# Substitutions in a minibinder against a bacterial response regulator

The target is a bacterial response regulator containing a CheY-like receiver domain and a helix-turn-helix DNA-binding domain.

Target sequence: MATTRSQYTILLADDHALIRHGIRNLISNNPALKVVGEVSDGEELLEFLKTTQPELLILDISMPKLTGIEAVSRVKKLYPDIKILMLTMHKNKQYFYHAMSAGADGYLMKEDSDEELLLAIKRVQDGKSYLSPFLSQDFADDVISAYRNNKSSPFETLTSREREVLNLVVEGHTSKVMATMLCLSPRTIDHHRANLLRKFDMKNSVDLVNFAVRNGFVTPGD

Starting binder sequence: SNDGKTPEEVMEEAREVFRKIISLLENSPDNLKEIKKLFQEYLILSHRLRKNKKFKKELHDMYLDILTEVKKKLSFGNYVLFLYEFFGKQ

In silico complex, binder last:
Amino acid sequence: MATTRSQYTILLADDHALIRHGIRNLISNNPALKVVGEVSDGEELLEFLKTTQPELLILDISMPKLTGIEAVSRVKKLYPDIKILMLTMHKNKQYFYHAMSAGADGYLMKEDSDEELLLAIKRVQDGKSYLSPFLSQDFADDVISAYRNNKSSPFETLTSREREVLNLVVEGHTSKVMATMLCLSPRTIDHHRANLLRKFDMKNSVDLVNFAVRNGFVTPGD
Amino acid sequence: SNDGKTPEEVMEEAREVFRKIISLLENSPDNLKEIKKLFQEYLILSHRLRKNKKFKKELHDMYLDILTEVKKKLSFGNYVLFLYEFFGKQ
């Protein structure tokens, strides 16, 4: 057999045998990739890693004995060079937040296509982050849902320039500083501020800032 | 969500915001407040285009590139705060 080919090594950590079988078959069809092992719980994972460190760990979030999120933190602490791609059935953005904060490199749904899994592996191999396109759409929908609970939102009527000015007003910049940042006259900035107040039906910039912060568009500059 | 702009005009705004995010991460990664503000704007523009199949791949690629660069360029603490703002809040 040919033995000179460099292969990207992958460990599968999932307690569902059919999922592991499907991923193994997909990977075996790609000569640049190699499954070097499979484990079905967190204790097996940590034990396997003592003797064999893969380049990539594909990790189920709901694995027994040590959750996938807890496993990310432990593996990254002990083996910081191992890339970690999460597989999940969960669309909850809290799981994404916790996994990525713990050091995961990518986050994919188990229902995603074989093509998406291979793309995710490639991006993570190249040192890039990955997120399932279905999840990125769902996460963006949360922002818009917050607006639609207000029935109509003036934010949707802003010009690009008005949006830029709003953002800088929320940060507490003076008209003079904003004019410099946007390459506009201070008078033009003042006109945009007045237009913003009119569009939001606000009496002053303080009320406008409070409204924008309450609606989750900006983090206050505490 | 209709300010009279064509989908192509909205897409160009999304590209402009993307370029601003990447430039800020390269040149002033400490400015977490501005980075968060621009990413929120990007999400809103991307959402307006969510039904447009022509731009879907490009919007997703830009989204992934932003996630890549915030992880690489932000301090760990600022990276966690960024993730909390968009994915950790209730």

Every structure and outcome here is a computed view of the interface, and none is a laboratory measurement.

## Design 1: K33N + I44M

When K33N + I44M is applied to the starting binder, predicted contact with the target stays about the same. Both sites are in binder helix 2. Lys33 has no stable partner, and Asn33 only grazes target Thr157, Leu158 and Arg163. Met44 rests against target Ile144 and Tyr147 just as Ile44 does, so this hydrophobic patch seems to accept either side chain, although the pose shifts. The starting binder remains the incumbent.

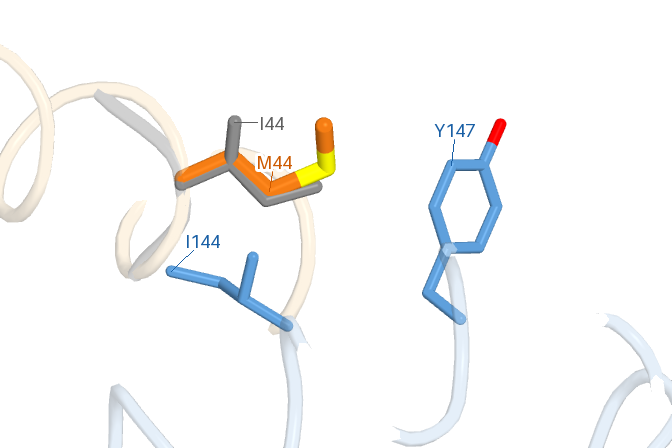
I44M beside target Ile144 and Tyr147, with the old side chain in gray, the new one in orange and target residues in blue. Throughout, dashed lines are the polar contacts of just the one model drawn; the discussion ignores those that don't recur across predictions.

## Design 2: F87I + K89E

Should F87I + K89E be adopted, the model has the target held more weakly. Phe87, in binder helix 4, lies against target Phe96, Tyr97 and Phe139. Ile87 keeps these neighbors and adds Lys93, but offers the aromatic cluster no ring. In the following loop, Lys89 makes a backbone hydrogen bond to target Gln94, whereas Glu89 merely brushes Asn215.

The pose shifts, and hydrogen bonds from binder His47 to target Asp141 and binder Gly88 to target Gln94 disappear. Either substitution could be responsible, and neither is kept.

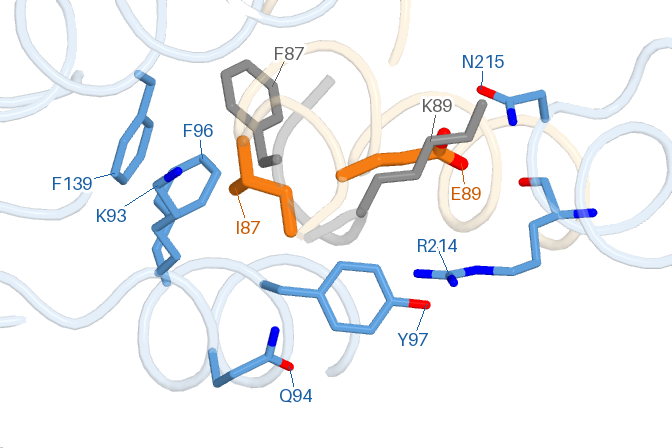
F87I + K89E with target residues including Gln94, Phe96, Tyr97, Phe139 and Asn215.

## Design 3: H60W + K71N

H60W + K71N is expected to weaken binding greatly. Both residues belong to binder helix 3. His60 hydrogen-bonds to the backbone of target Leu131 and touches Pro133, while Lys71 forms a salt bridge with target Asp105 and a hydrogen bond to the Ala104 backbone.

The variant cannot be placed reliably on the target. Tryptophan may be too bulky, and asparagine is short and uncharged, but their effects cannot be separated. The incumbent stands.

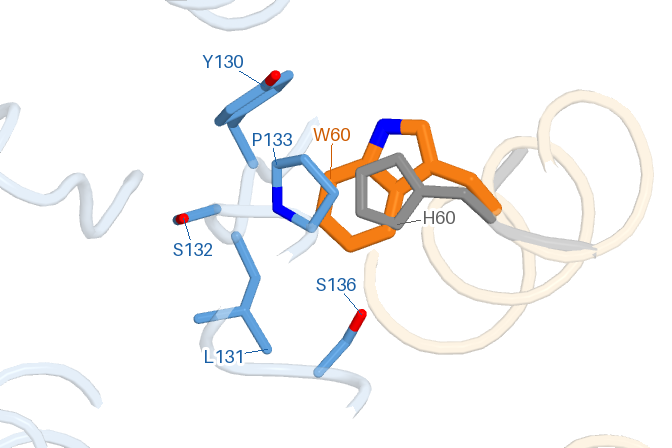
H60W overlaid on the incumbent's pose, near target Tyr130, Leu131, Pro133 and Ser136.

## Design 4: L64F

The predicted verdict on L64F is sharply reduced binding. Leu64, in binder helix 3, nestles among target Arg123, Tyr130 and Leu131. With phenylalanine there, no trustworthy binding arrangement emerges. Both side chains are hydrophobic, so shape is the likely problem: a rigid ring may not fit where branched leucine does. Leu64 stays.

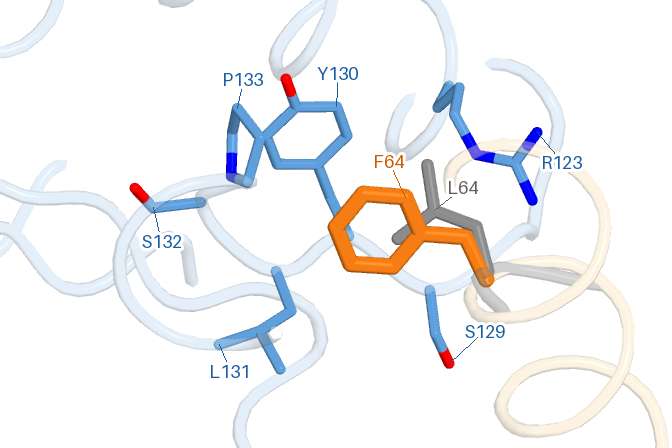
L64F overlaid on the incumbent's pose, near target Arg123, Tyr130 and Leu131.

## Design 5: D3E

When D3E is applied, modelled contact with the target should persist essentially unchanged. The residue sits in the binder's N-terminal loop, where neither aspartate nor the longer glutamate engages the target steadily. The pose shifts, which the contacts do not explain. The substitution is not carried forward.

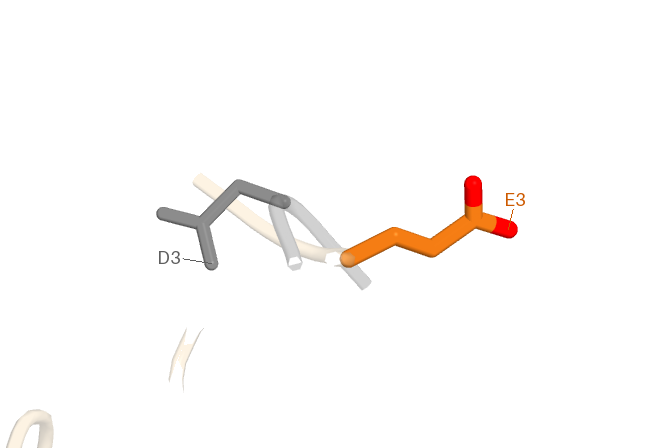
D3E, with no target residue close enough to be drawn.

## Design 6: K71F + G88D

Should K71F + G88D be adopted, the target is predicted to be held far more weakly. Phenylalanine cannot reproduce the bonds from binder Lys71 to target Asp105 and Ala104. At the end of binder helix 4, aspartate adds bulk and charge where Gly88 makes a backbone hydrogen bond to target Gln94. The computed placement becomes unreliable, and either change could contribute. Both are dropped.

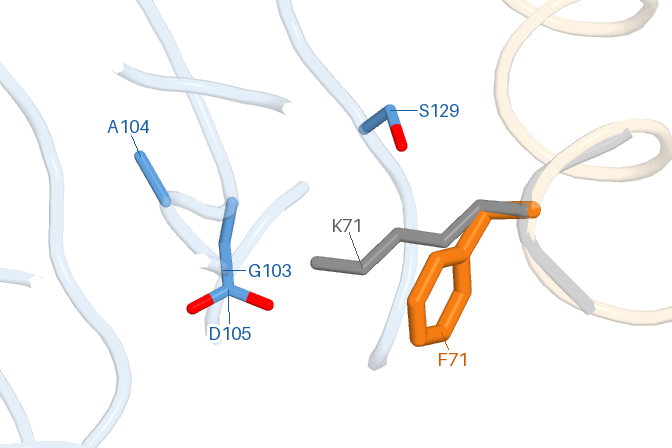
K71F overlaid on the incumbent's pose, near target Gly103, Ala104, Asp105 and Ser129.

## Design 7: K71R

K71R is expected to weaken binding. Binder Arg71 preserves the salt bridge to target Asp105, and its hydrogen bond goes to the backbone of Gly103 instead of Ala104. It also brings positive charge close to target Lys76. That repulsion, or a poorer fit of the broad guanidinium group, may explain why conserving charge is not enough. The incumbent keeps Lys71.

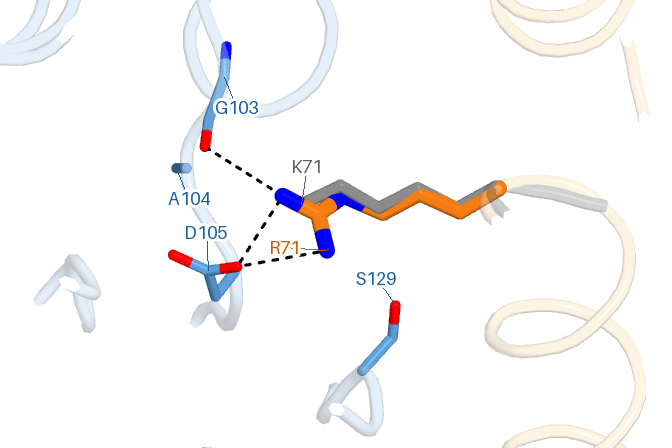
K71R beside target Gly103, Ala104, Asp105 and Ser129.

## Design 8: V80N

The computed verdict on V80N is improved binding. Val80, in binder helix 4, leans on target Tyr97, whereas Asn80 hydrogen-bonds to target Ser101. A small amide plausibly suits this spot because it can pair with the serine, which valine's side chain cannot do. The gain comes despite the loss of the backbone hydrogen bond from binder Lys89 to target Gln94. The V80N design becomes the incumbent.

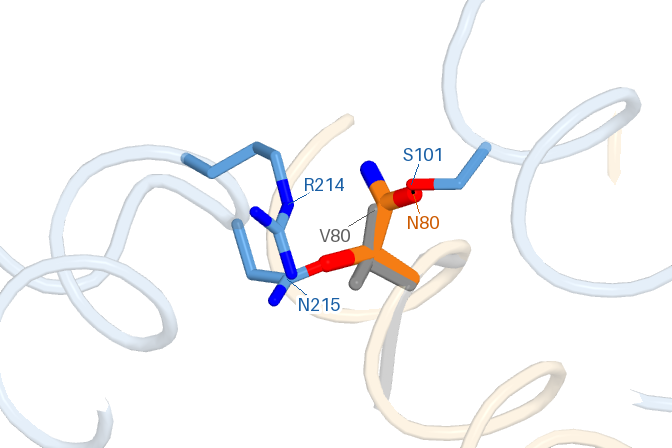
V80N beside target Ser101, Arg214 and Asn215.

## Design 9: F76D

When F76D is applied to the new incumbent, predicted contact with the target holds about level. Phe76, in binder helix 4, only skims target Ser101 and Gly216, and Asp76 has no persistent partner. Trading a large ring for a small acid with so little effect suggests that this position contributes little. The substitution is set aside.

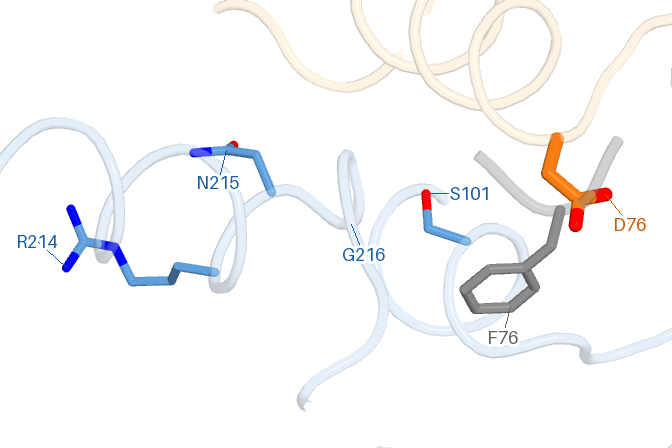
F76D near target Ser101, Arg214, Asn215 and Gly216.

## Design 10: L83F

Should L83F be adopted, the modelled hold on the target becomes much weaker. Leu83, in binder helix 4, fits against target Tyr97, Met100 and Ser101. Phe83 retains Tyr97 and Met100 but exchanges Ser101 for Phe96. The larger ring may disturb how the helix seats, though this modest change in contacts does not explain the size of the loss. Leu83 is retained.

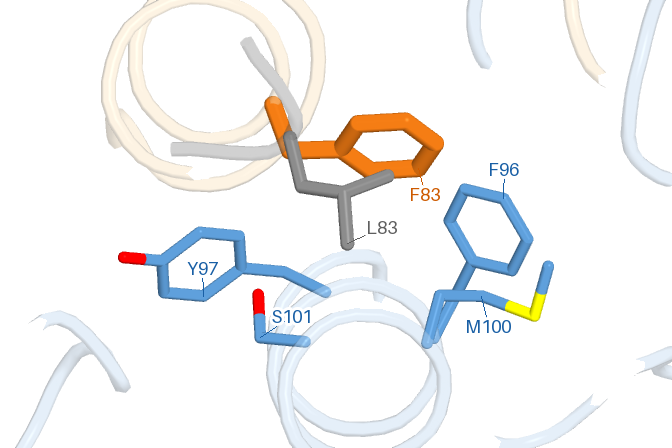
L83F among target Phe96, Tyr97, Met100 and Ser101.

## Design 11: G88L

G88L is expected to leave binding roughly as is. Binder Gly88 contributes a backbone hydrogen bond to target Gln94, while Leu88 instead lays its side chain against Lys93, Gln94 and Tyr97. New hydrogen bonds appear elsewhere, including binder His60 to target Ser136, but the one from binder His47 to target Asp141 is lost. Gains and losses appear to cancel, and the incumbent is unchanged.

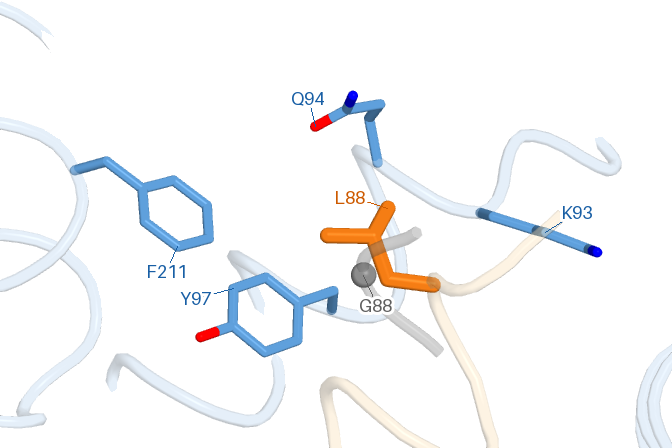
G88L beside target Lys93, Gln94, Tyr97 and Phe211.

## Design 12: K37R + K71L

The predicted verdict on K37R + K71L is greatly reduced binding. Lys37, in binder helix 2, has no lasting target contact. In the incumbent, binder Lys71 bonds to target Asp105 and the backbones of Gly103 and Ala104, none of which leucine's side chain can do.

The model finds no dependable pose. Losing Lys71 is the likelier cause, since even K71R alone is unfavorable, but K37R is not tested separately. Neither is kept.

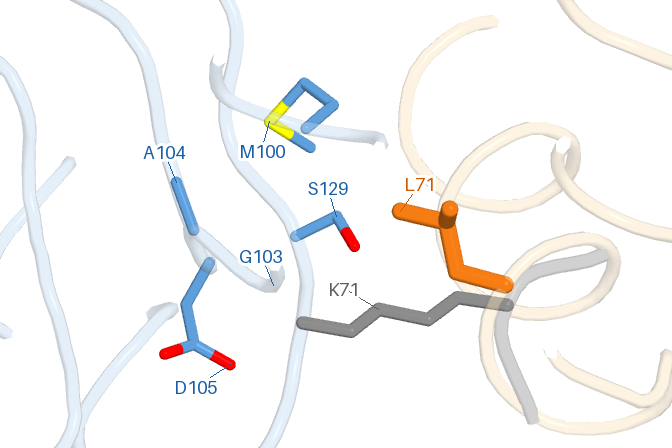
K71L overlaid on the incumbent's pose, near target Met100, Gly103, Ala104 and Asp105.

## Design 13: Q90E

When Q90E is applied, computed contact with the target should remain much the same. The binder's C-terminal residue only brushes target Gln94, whether as amide or acid, so the added charge finds no partner. Binder Lys89 regains its backbone hydrogen bond to target Gln94 without evident benefit. The incumbent keeps Gln90.

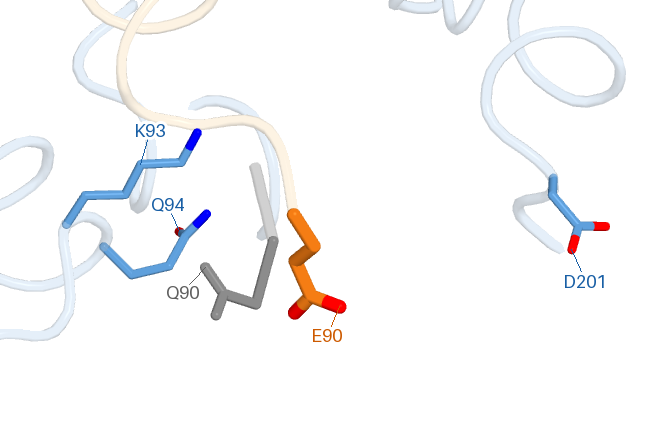
Q90E near target Lys93, Gln94 and Asp201.

## Design 14: Y79R

Should Y79R be adopted, the target is expected to be held more weakly. Tyr79, in binder helix 4, lightly touches target Met100, and Arg79 is similarly marginal beside Ser101. Nearby, binder Asn80 loses its hydrogen bond to target Ser101, and binder Leu83 loses contact with the same serine.

Binder Lys33 and Leu81 pick up target Thr157 and Phe200, respectively, but apparently do not compensate. The harm seems indirect, arising through the neighbors, and Tyr79 stays.

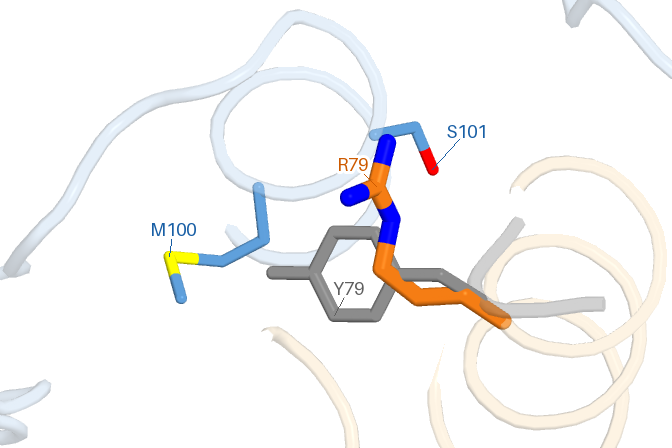
Y79R beside target Met100 and Ser101.

## Design 15: K89R

K89R is expected to leave binding about where it is. In the binder's terminal loop, Lys89 has only glancing contact with target Lys93, Gln94 and Pro154, while Arg89 settles against Ser153. Binder Leu64 also gains a backbone hydrogen bond to target Arg123. Neither basic side chain forms a salt bridge, which may be why they seem interchangeable. The substitution is not adopted.

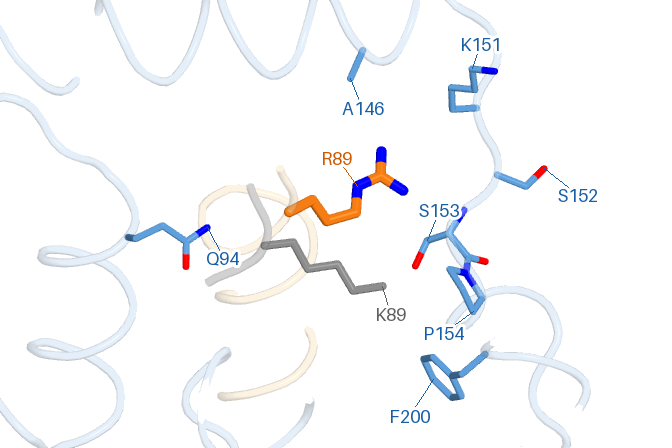
K89R near target residues including Gln94, Ser153 and Pro154.

## Design 16: L64Y

The modelled verdict on L64Y is severely reduced binding. Tyrosine replaces the binder leucine lodged among target Arg123, Tyr130 and Leu131, and no credible pose results. Phenylalanine behaves the same way, so the ring is a more probable cause than the hydroxyl. The incumbent keeps Leu64.

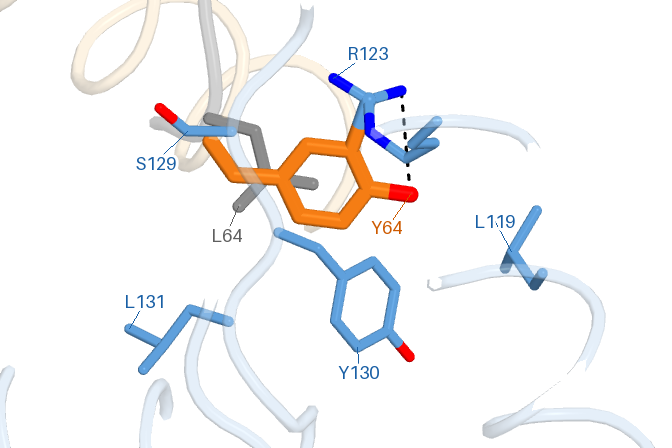
L64Y overlaid on the incumbent's pose, near target Leu119, Arg123, Tyr130 and Leu131.

## Design 17: K36M + Q40F

When K36M + Q40F is applied, predicted contact with the target strengthens. In binder helix 2, Lys36 has no steady partner and Gln40 scarcely reaches target Val143 and Tyr147. Met36 now lies against target Phe155 and Thr157, and Phe40 meets Val143, Ile144, Tyr147 and Phe155. Nonpolar side chains plausibly cover this largely hydrophobic surface better than polar ones.

Elsewhere, binder Leu32 gains target Thr157, binder Asn78 hydrogen-bonds to target Arg163, and binder Asn80 reaches target Phe217. Neither substitution can be credited alone, and the pair enters the incumbent.

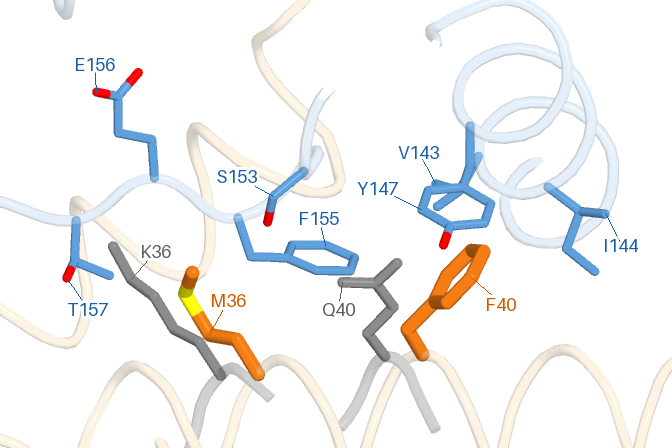
K36M + Q40F against target residues including Val143, Ile144, Tyr147, Phe155 and Thr157.

## The resulting binder: K36M + Q40F + V80N

The best design overall carries K36M + Q40F + V80N. It is predicted to bind far better than the starting binder, and its interface is modelled with confidence.

Final binder sequence: SNDGKTPEEVMEEAREVFRKIISLLENSPDNLKEIMKLFFEYLILSHRLRKNKKFKKELHDMYLDILTEVKKKLSFGNYNLFLYEFFGKQ

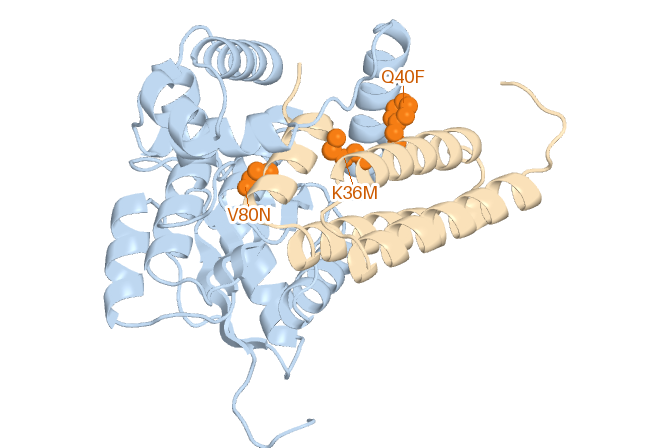
The whole final complex, with the target in pale blue, the binder in pale orange and the substituted side chains as orange spheres.

## What this target wants from a binder

On binder helix 2, the predictions favor a continuous nonpolar face. Met36, Phe40, Leu43 and Ile44 cover the target surface around Val143, Ile144, Tyr147 and Phe155, with His47 hydrogen-bonding to target Asp141.

On helix 3, they favor precise shape and charge: leucine at binder position 64 against target Tyr130 and Leu131, and lysine at 71 for target Asp105 and the adjacent backbone. Binder His60, Tyr63, Asp65, Leu67 and Thr68 complete this face, with Asp65 and Thr68 bonding to target Arg123, though none is tested alone.

On helix 4, they favor a small hydrogen-bonding side chain at binder position 80 for target Ser101, leucine at 83 beside target Tyr97 and Met100, and, less certainly, an aromatic ring at 87 for target Phe96, Tyr97 and Phe139. Binder Leu81 and Tyr84 extend the hydrophobic contact to target Phe217.

The predictions argue against aromatic rings at binder positions 64 and 83, replacing Lys71 even with arginine, and arginine at 79. The single substitutions tried at 3, 76, 88, 89 and 90 make little computed difference.